A histidine on the surface of 3-dehydroquinate dehydratase, the target, offers a binder both a side chain to lean on and a backbone to hydrogen bond with. The site runs from there across an exposed strand edge to a helix. The binder is a 64-residue miniprotein.

Target sequence: MKILVINGPNINFLGIREKGIYGTKDYNALVDMINDKAKELGVDVEVFQSNGEGPVIDRIQQAYLDKVDGIIINPGAYTHYSYAIRDALASVEDIPKIEVHISNVHKREEFRHVSVTAPSCTGQVVGLGLNGYLLAMEAIVNGL

Starting binder: QEIELPDADGPLIRLGKLKFQIPPADPDKDETVRLDFPNGIAYELHFEKGEFVKVERKRSRRRR

Structure prediction before any mutation:
Amino acid sequence: MKILVINGPNINFLGIREKGIYGTKDYNALVDMINDKAKELGVDVEVFQSNGEGPVIDRIQQAYLDKVDGIIINPGAYTHYSYAIRDALASVEDIPKIEVHISNVHKREEFRHVSVTAPSCTGQVVGLGLNGYLLAMEAIVNGL
Amino acid sequence: QEIELPDADGPLIRLGKLKFQIPPADPDKDETVRLDFPNGIAYELHFEKGEFVKVERKRSRRRR
Repeated sequence: MKILVINGPNINFLGIREKGIYGTKDYNALVDMINDKAKELGVDVEVFQSNGEGPVIDRIQQAYLDKVDGIIINPGAYTHYSYAIRDALASVEDIPKIEVHISNVHKREEFRHVSVTAPSCTGQVVGLGLNGYLLAMEAIVNGL
Repeated sequence: QEIELPDADGPLIRLGKLKFQIPPADPDKDETVRLDFPNGIAYELHFEKGEFVKVERKRSRRRR
């Protein structure tokens, strides 16, 4: 079983935003948590990150061609306005696609109240911090 | 169509046919919220002083 984790713009700056001084350290902690969970579950995982809409779309398409068994995606700000990512996710049928959000400080603005990408996903996990990724992995493995 | 996201409220979990909107935890309490899924899987969400700290996978009985 293969699971692809896609992190969109600025997710690699976990722990830096605003006053953080630990560059990729918090993002590295996320990647380590995901890899450790994959070992526990006995599955293969890849963690991909890009700030670009095109690269995210390309990676979603490649996941279809590679026949991955599930996608976990945190689209960052693209969640709220990228119909291109919405369409890319919709074109990958018959596998679980779970949208994840950490619930950091970005929930202040009104434009963050809706997800345009979520209708193309089979599930969502919002507001569980880094453990939201682990819950999404459990859901894929257990066929939820 | 669009899906509403919580802006600063508690977590939202949508998995399969299930939907959970969890209110913000009480900052003066340690709390556990249990999510039971019909496929025999359950999760416990642990909050310490209003902050989410961990999720634990639990077995749940399934009936058909």

Every structure and every effect on binding described here comes from computation, not experiment. At the start, the binder's opening loop lies along that histidine, target H113, its first strand pairs with target Q124 and V126, and its later strands cover target L128, L135 and L144. Each trial makes one or more swaps in the parent, the best design so far. Swaps always name binder residues.

Trial 1 makes Q1G, E2P and L5F in the opening loop. Q1 bonds through its backbone to target R86, E2 lies against target V114 and V116, and L5 rests on target H113, V114 and S115. When the swaps are modeled, the complex is stabilized, and this variant becomes the parent. F5 extends its reach to target T79, H101, V105 and V126, P2 keeps the old packing, and G1 loses the bond. The ring plausibly buries more surface, but the three swaps share the credit.

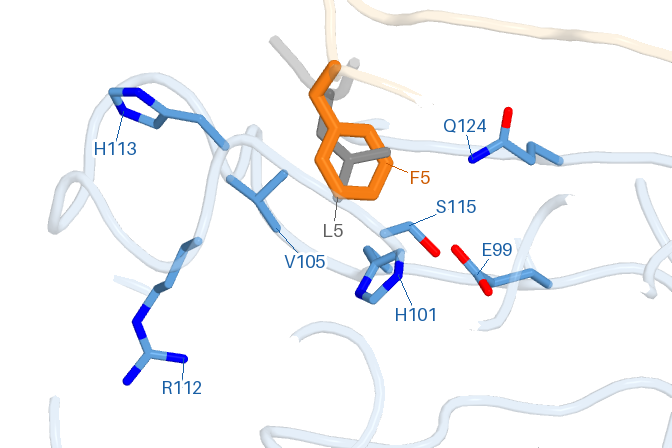
L5F near target H101, V105 and H113, with the old side chain gray, the new one orange and target residues blue. Here and below, any dashes link polar atoms that lie close in one sampled model; some don't hold up in repeat predictions, and the text doesn't count them.

Trial 2 pairs G10H in the loop with V53L in the fifth strand, where the old residues graze target N104 and N131, respectively. If these swaps are made, the binder is predicted to bind far worse. H10 adds no contact, L53 drifts free, and binder D9 loses its backbone bond to target N104. The loop may need a shape that glycine adopts most easily.

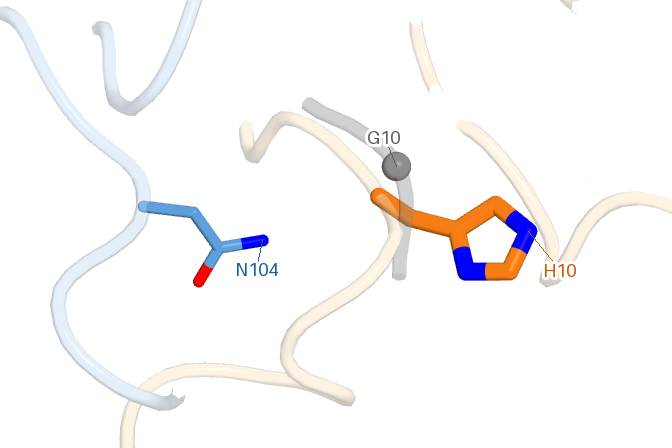
G10H beside target N104.

Trial 3 tries F5Y and L12F. F5 sits among target H101, V105 and H113, while L12 in the first strand pairs with target V126. Once the swaps are in place, the modeled binder holds more loosely. F12 keeps the pairing, but Y5 only brushes target H113 and V114, perhaps because its hydroxyl is costly to bury.

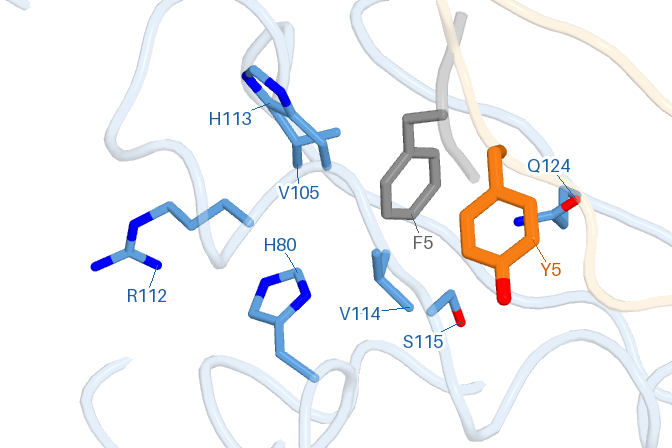
F5Y near target V105, H113 and V114.

Trial 4 combines I3K, F5M and L12W. I3 bonds to the backbone of target S115 and touches target A118 and P119, while F5 and L12 both meet target V126. Grafting these swaps onto the parent greatly loosens its predicted grip. No reliable binding arrangement emerges, so contacts offer no explanation, though a charge in place of nonpolar I3 is one suspect.

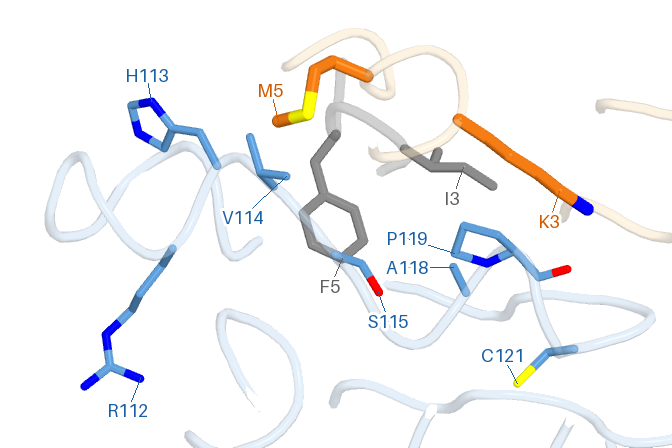
F5M and I3K laid onto the parent's pose, near target H113, S115, A118 and P119.

Trial 5 makes P2T, D7L and L45V. In the loop, P2 touches target V114 and V116 and D7 hydrogen bonds to target H106; in the fourth strand, L45 touches target L135. The bottom line is much poorer predicted binding. The binder cannot be placed with confidence, and the cause remains unresolved.

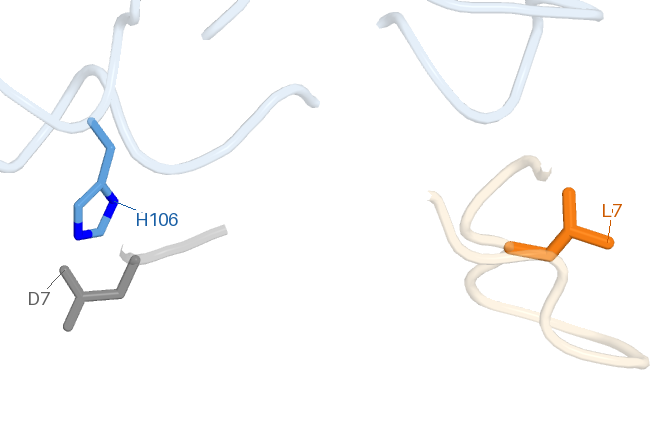
D7L laid onto the parent's pose, beside target H106.

Trial 6 brings D7S, F37Y and N39G. D7 bonds to target H106, F37 in the third strand rests on target L144, and N39 skims target N142 and L144. The expectation is that these swaps weaken binding. Y37 keeps its contact and G39 has none, while S7 touches target H106 without the bond. Serine may be too short to stand in for aspartate.

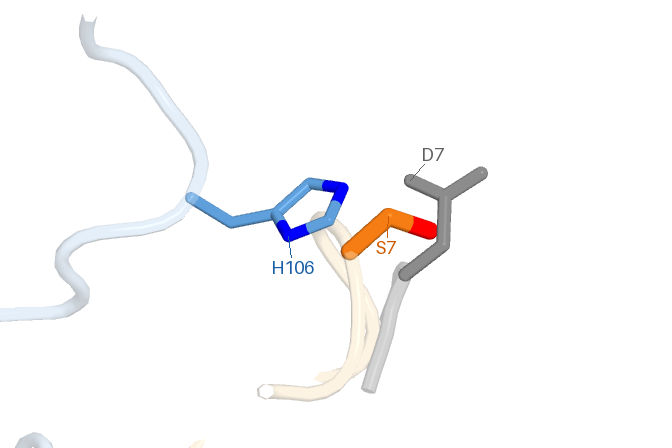
D7S beside target H106.

Trial 7 joins A8L and F52M. The backbone of A8 bonds to target N104, and F52 in the fifth strand covers target L128 and N131. When the pair is modeled, the complex is destabilized. L8 bonds to target H106 instead, and M52 keeps both neighbors but drops a backbone bond to target N131. Either rearrangement could be responsible.

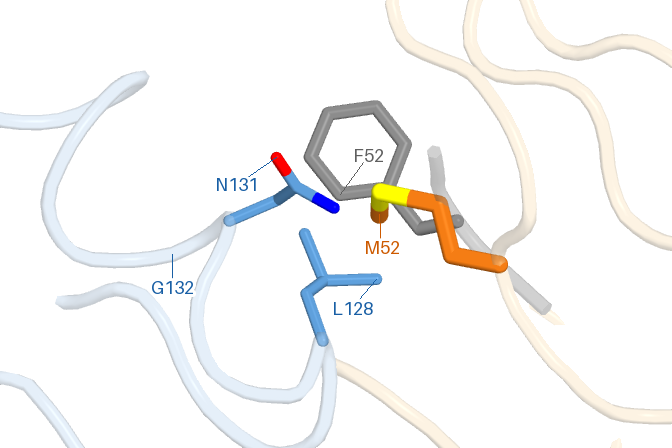
F52M near target L128 and N131.

Trial 8 makes F52W alone, changing the same ring over target L128 and N131. With this swap, the binder is predicted to bind better, and it becomes the parent. W52 lies on target L128, binder L45 now meets that leucine too, and binder G10 gains a backbone bond to target N104. The broader indole probably improves nonpolar packing around the leucine, although some other contacts lapse.

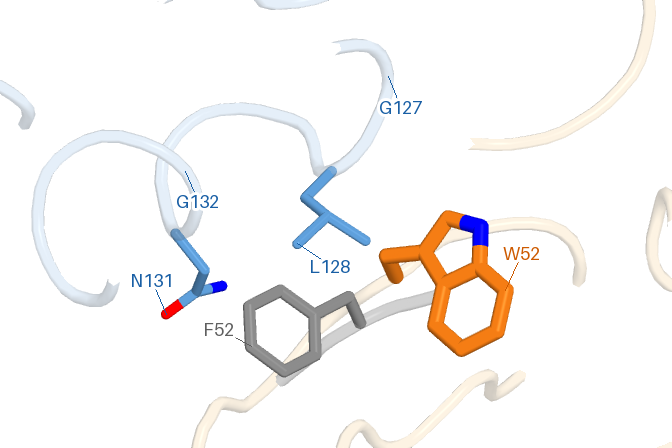
F52W near target G127, L128 and N131.

Trial 9 introduces A8W, P11Y and F37L. A8 now grazes target N104, P11 at the loop's end lies on target G127 and L128, and F37 touches target L144. Once these swaps are made, the binder is expected to hold far more loosely. With no dependable model of the complex, the loss cannot be traced to one swap.

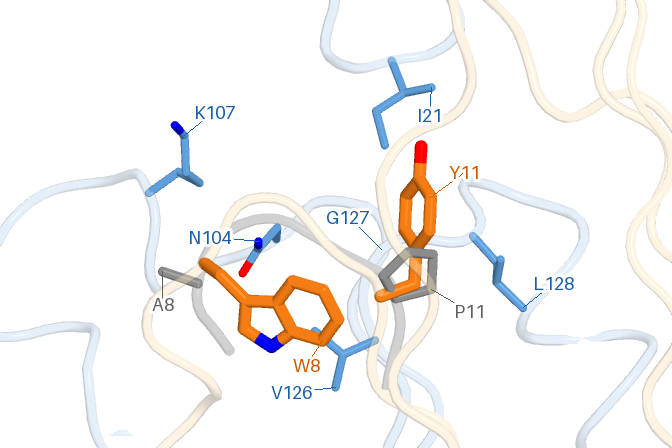
P11Y and A8W near target N104, K107, G127 and L128.

Trial 10 makes L12Y, where the backbone pairs with target V126, and L45K, where the side chain meets target L128. Grafting both onto the parent sharply loosens its computed grip. The binder's placement is uncertain, but lysine would plausibly pay heavily to shed water against a leucine.

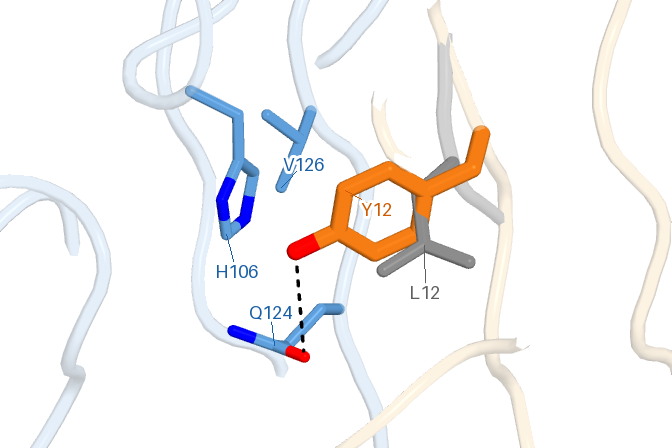
L12Y near target H106, Q124 and V126.

Trial 11 combines P2K, F5L and V55I. P2 touches target V114 and V116, F5 spans the pocket by target H113, and V55 in the fifth strand meets target N131 and L135. On balance, predicted binding is about the same, and the parent stays. K2 and I55 keep those neighbors, L5 loses target T79, H101 and V126, and binder G1 gains a backbone bond to target R86. Either leucine serves nearly as well as phenylalanine or the other swaps compensate.

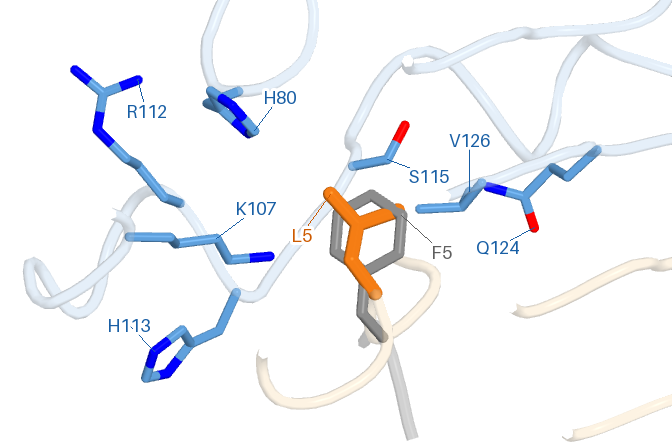
F5L near target H113, S115 and V126.

Trial 12 makes R57H in the fifth strand, where arginine has only glancing contact with target E138 and N142. The prediction is that binding is essentially unchanged, so the swap is not kept. H57 is just as peripheral, suggesting that this position contributes little.

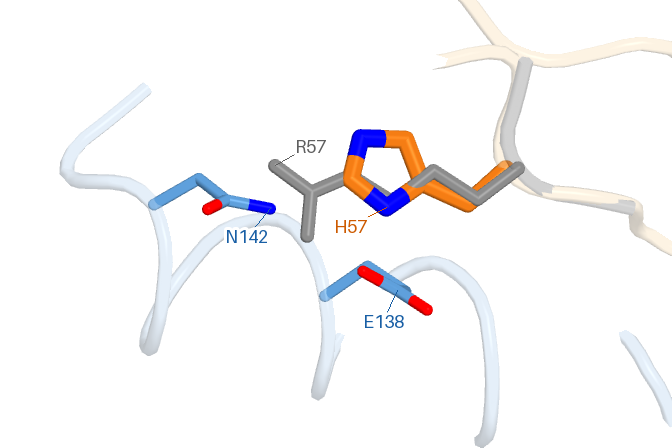
R57H near target E138 and N142.

Trial 13 pairs A8Y with W52Y. A8 skims target N104, and W52 covers target L128. When these are modeled, the complex is strongly destabilized. Y8 makes a backbone bond to target H106 and Y52 bonds to the backbone of target L128, but binder I41 and Y43 lose contacts with target N142. The new bonds apparently cannot repay a smaller, more polar ring at 52 or added bulk at 8.

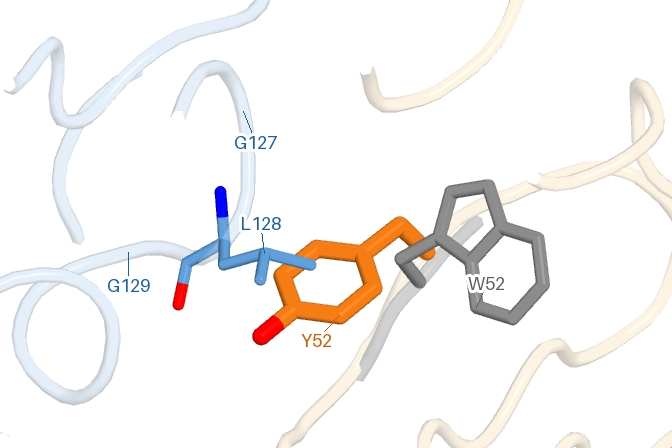
W52Y near target G127, L128 and G129, with the parent laid onto the new pose.

Trial 14 alters the loop with I3F, F5Q and G10T. The old residues make backbone bonds to target S115, H113 and N104, respectively. If these swaps are made, the binder is predicted to bind far worse. It shifts on the target, those bonds vanish, and Q5 only grazes target H113. Polar glutamine probably anchors the loop poorly, though the other swaps may contribute.

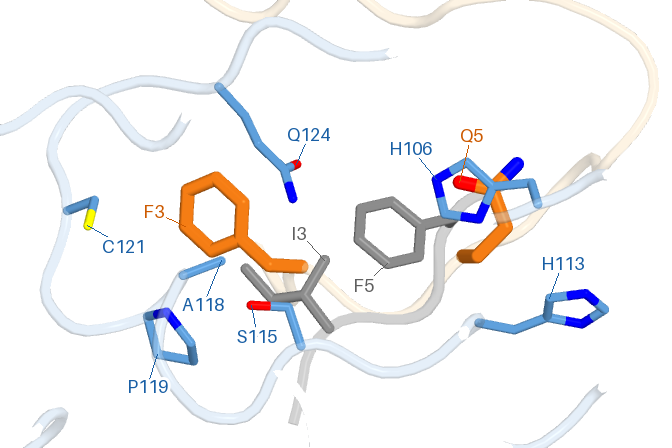
F5Q and I3F near target H113, S115, A118 and P119.

Trial 15 makes only L45Y, at the leucine facing target L128. With tyrosine there, the binder is expected to hold far more loosely, and no trustworthy arrangement is found. Since the variants carrying valine or lysine here fare similarly, the position seems to need both leucine's shape and its nonpolar character.

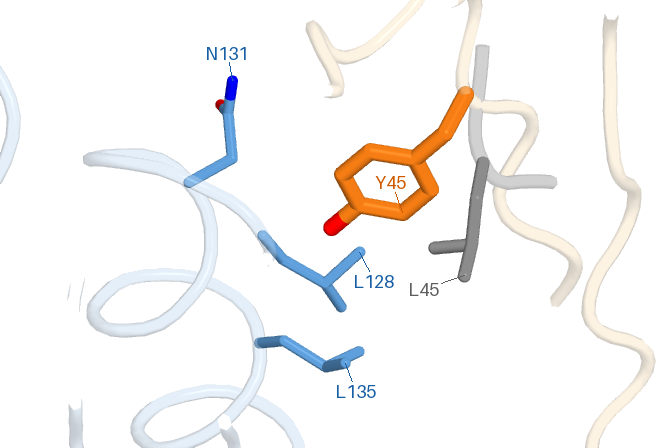
L45Y near target L128, N131 and L135.

Trial 16 makes L15F and Y43F. L15 in the first strand touches target I98 and A139. Y43 in the fourth lies on target L135, E138 and L144 and hydrogen bonds to target E138 and N142. Grafting both onto the parent improves its predicted grip, and the variant becomes the parent. F15 adds target V125, L135 and L144, binder G16 pairs with the backbone of target T122, and F43 keeps its packing without the bonds. Fuller filling of a nonpolar groove is the likely gain, but neither swap is tested alone.

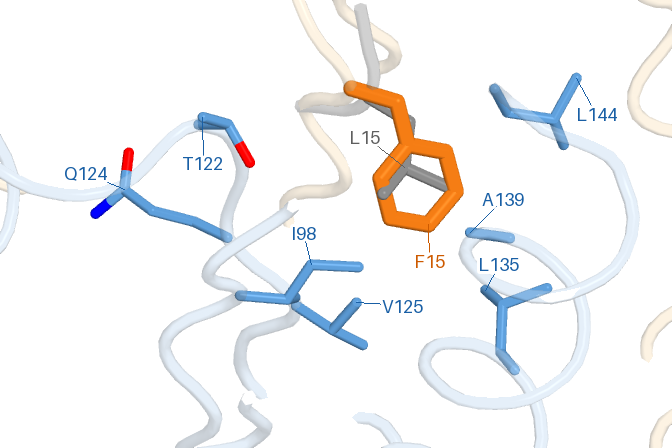
L15F among target I98, V125, L135, A139 and L144.

Trial 17 tries P11F and R57K. P11 rests on target G127 and L128, and in this parent R57 hydrogen bonds to target N142. The net result is much poorer predicted binding. Both new residues keep those contacts, which leaves the drop largely unexplained. Binder D9 loses its bond to target N104, hinting that proline helps shape the loop.

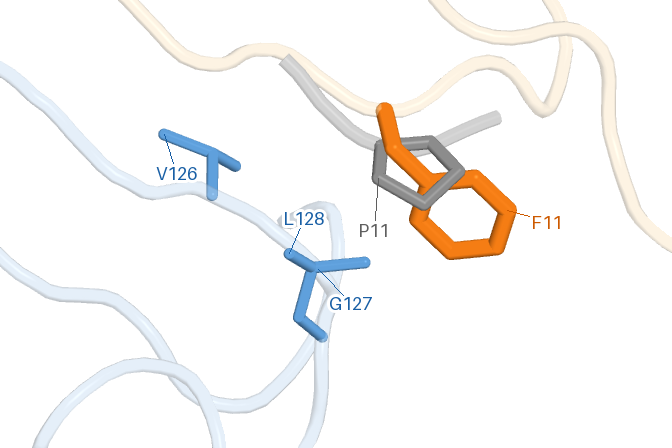
P11F near target V126, G127 and L128.

Trial 18 combines G10Y, P11F and F43Y. G10 bonds to target N104, P11 covers target G127 and L128, and F43 meets target L135, E138 and L144. These swaps are expected to weaken binding greatly. Y43 bonds to target E138, but Y10 now pairs with target V126 and F11 moves to target V125, L135 and A139. The first strand appears to have slipped out of register.

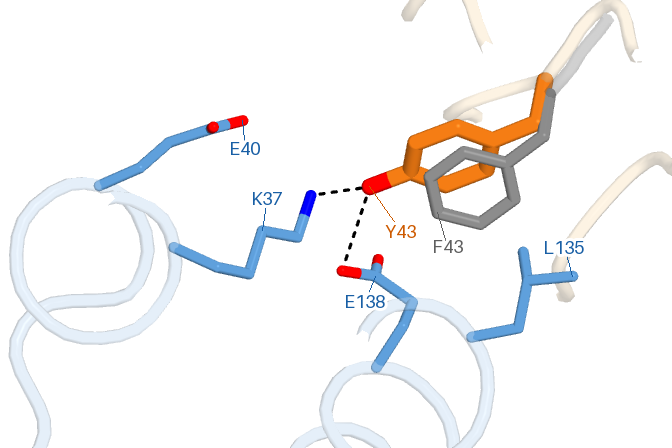
F43Y near target L135 and E138, with the parent laid onto the new pose.

The best design is that of trial 16. It carries Q1G, E2P, L5F, L15F, Y43F and F52W, has a confidently modeled interface, and is predicted to bind far better than the start.

Final binder: GPIEFPDADGPLIRFGKLKFQIPPADPDKDETVRLDFPNGIAFELHFEKGEWVKVERKRSRRRR

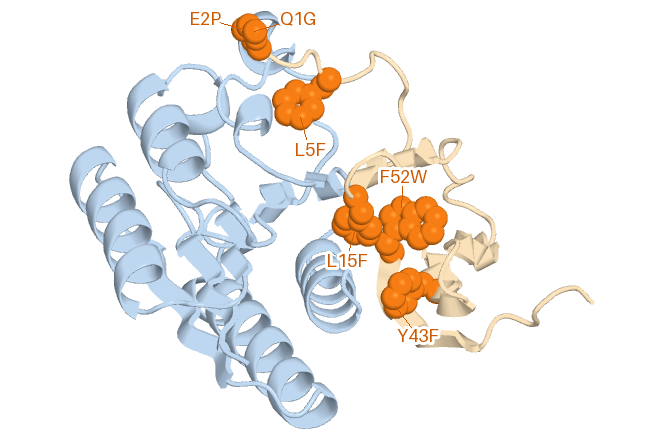
The final complex, with the target pale blue, the binder pale orange and side chains that differ from the start as orange spheres.

Against this target, the predictions favor backbone pairing flanked by fitted nonpolar side chains. Binder L12, R14 and G16 pair with target V126, Q124 and T122. Binder I3 and F5 hold the loop against target S115 and H113, with leucine a possible alternative at 5. Binder F15 and F43 cover the patch around target L135 and L144, while binder L45 and W52 enclose target L128. Tryptophan at 52 and leucine at 45 have the most direct support, coming from single swaps.

The predictions also favor keeping binder D7, A8, G10 and P11, which seem to shape the loop, although that evidence comes from combined swaps. Binder positions 2 and 57 tolerate some variation. The changes to avoid are polar or charged groups at 3, 5 and 45, larger side chains at 8, 10 and 11, and probably aromatic rings at 12. A new hydrogen bond is not enough to improve the predicted fit when packing elsewhere is disturbed.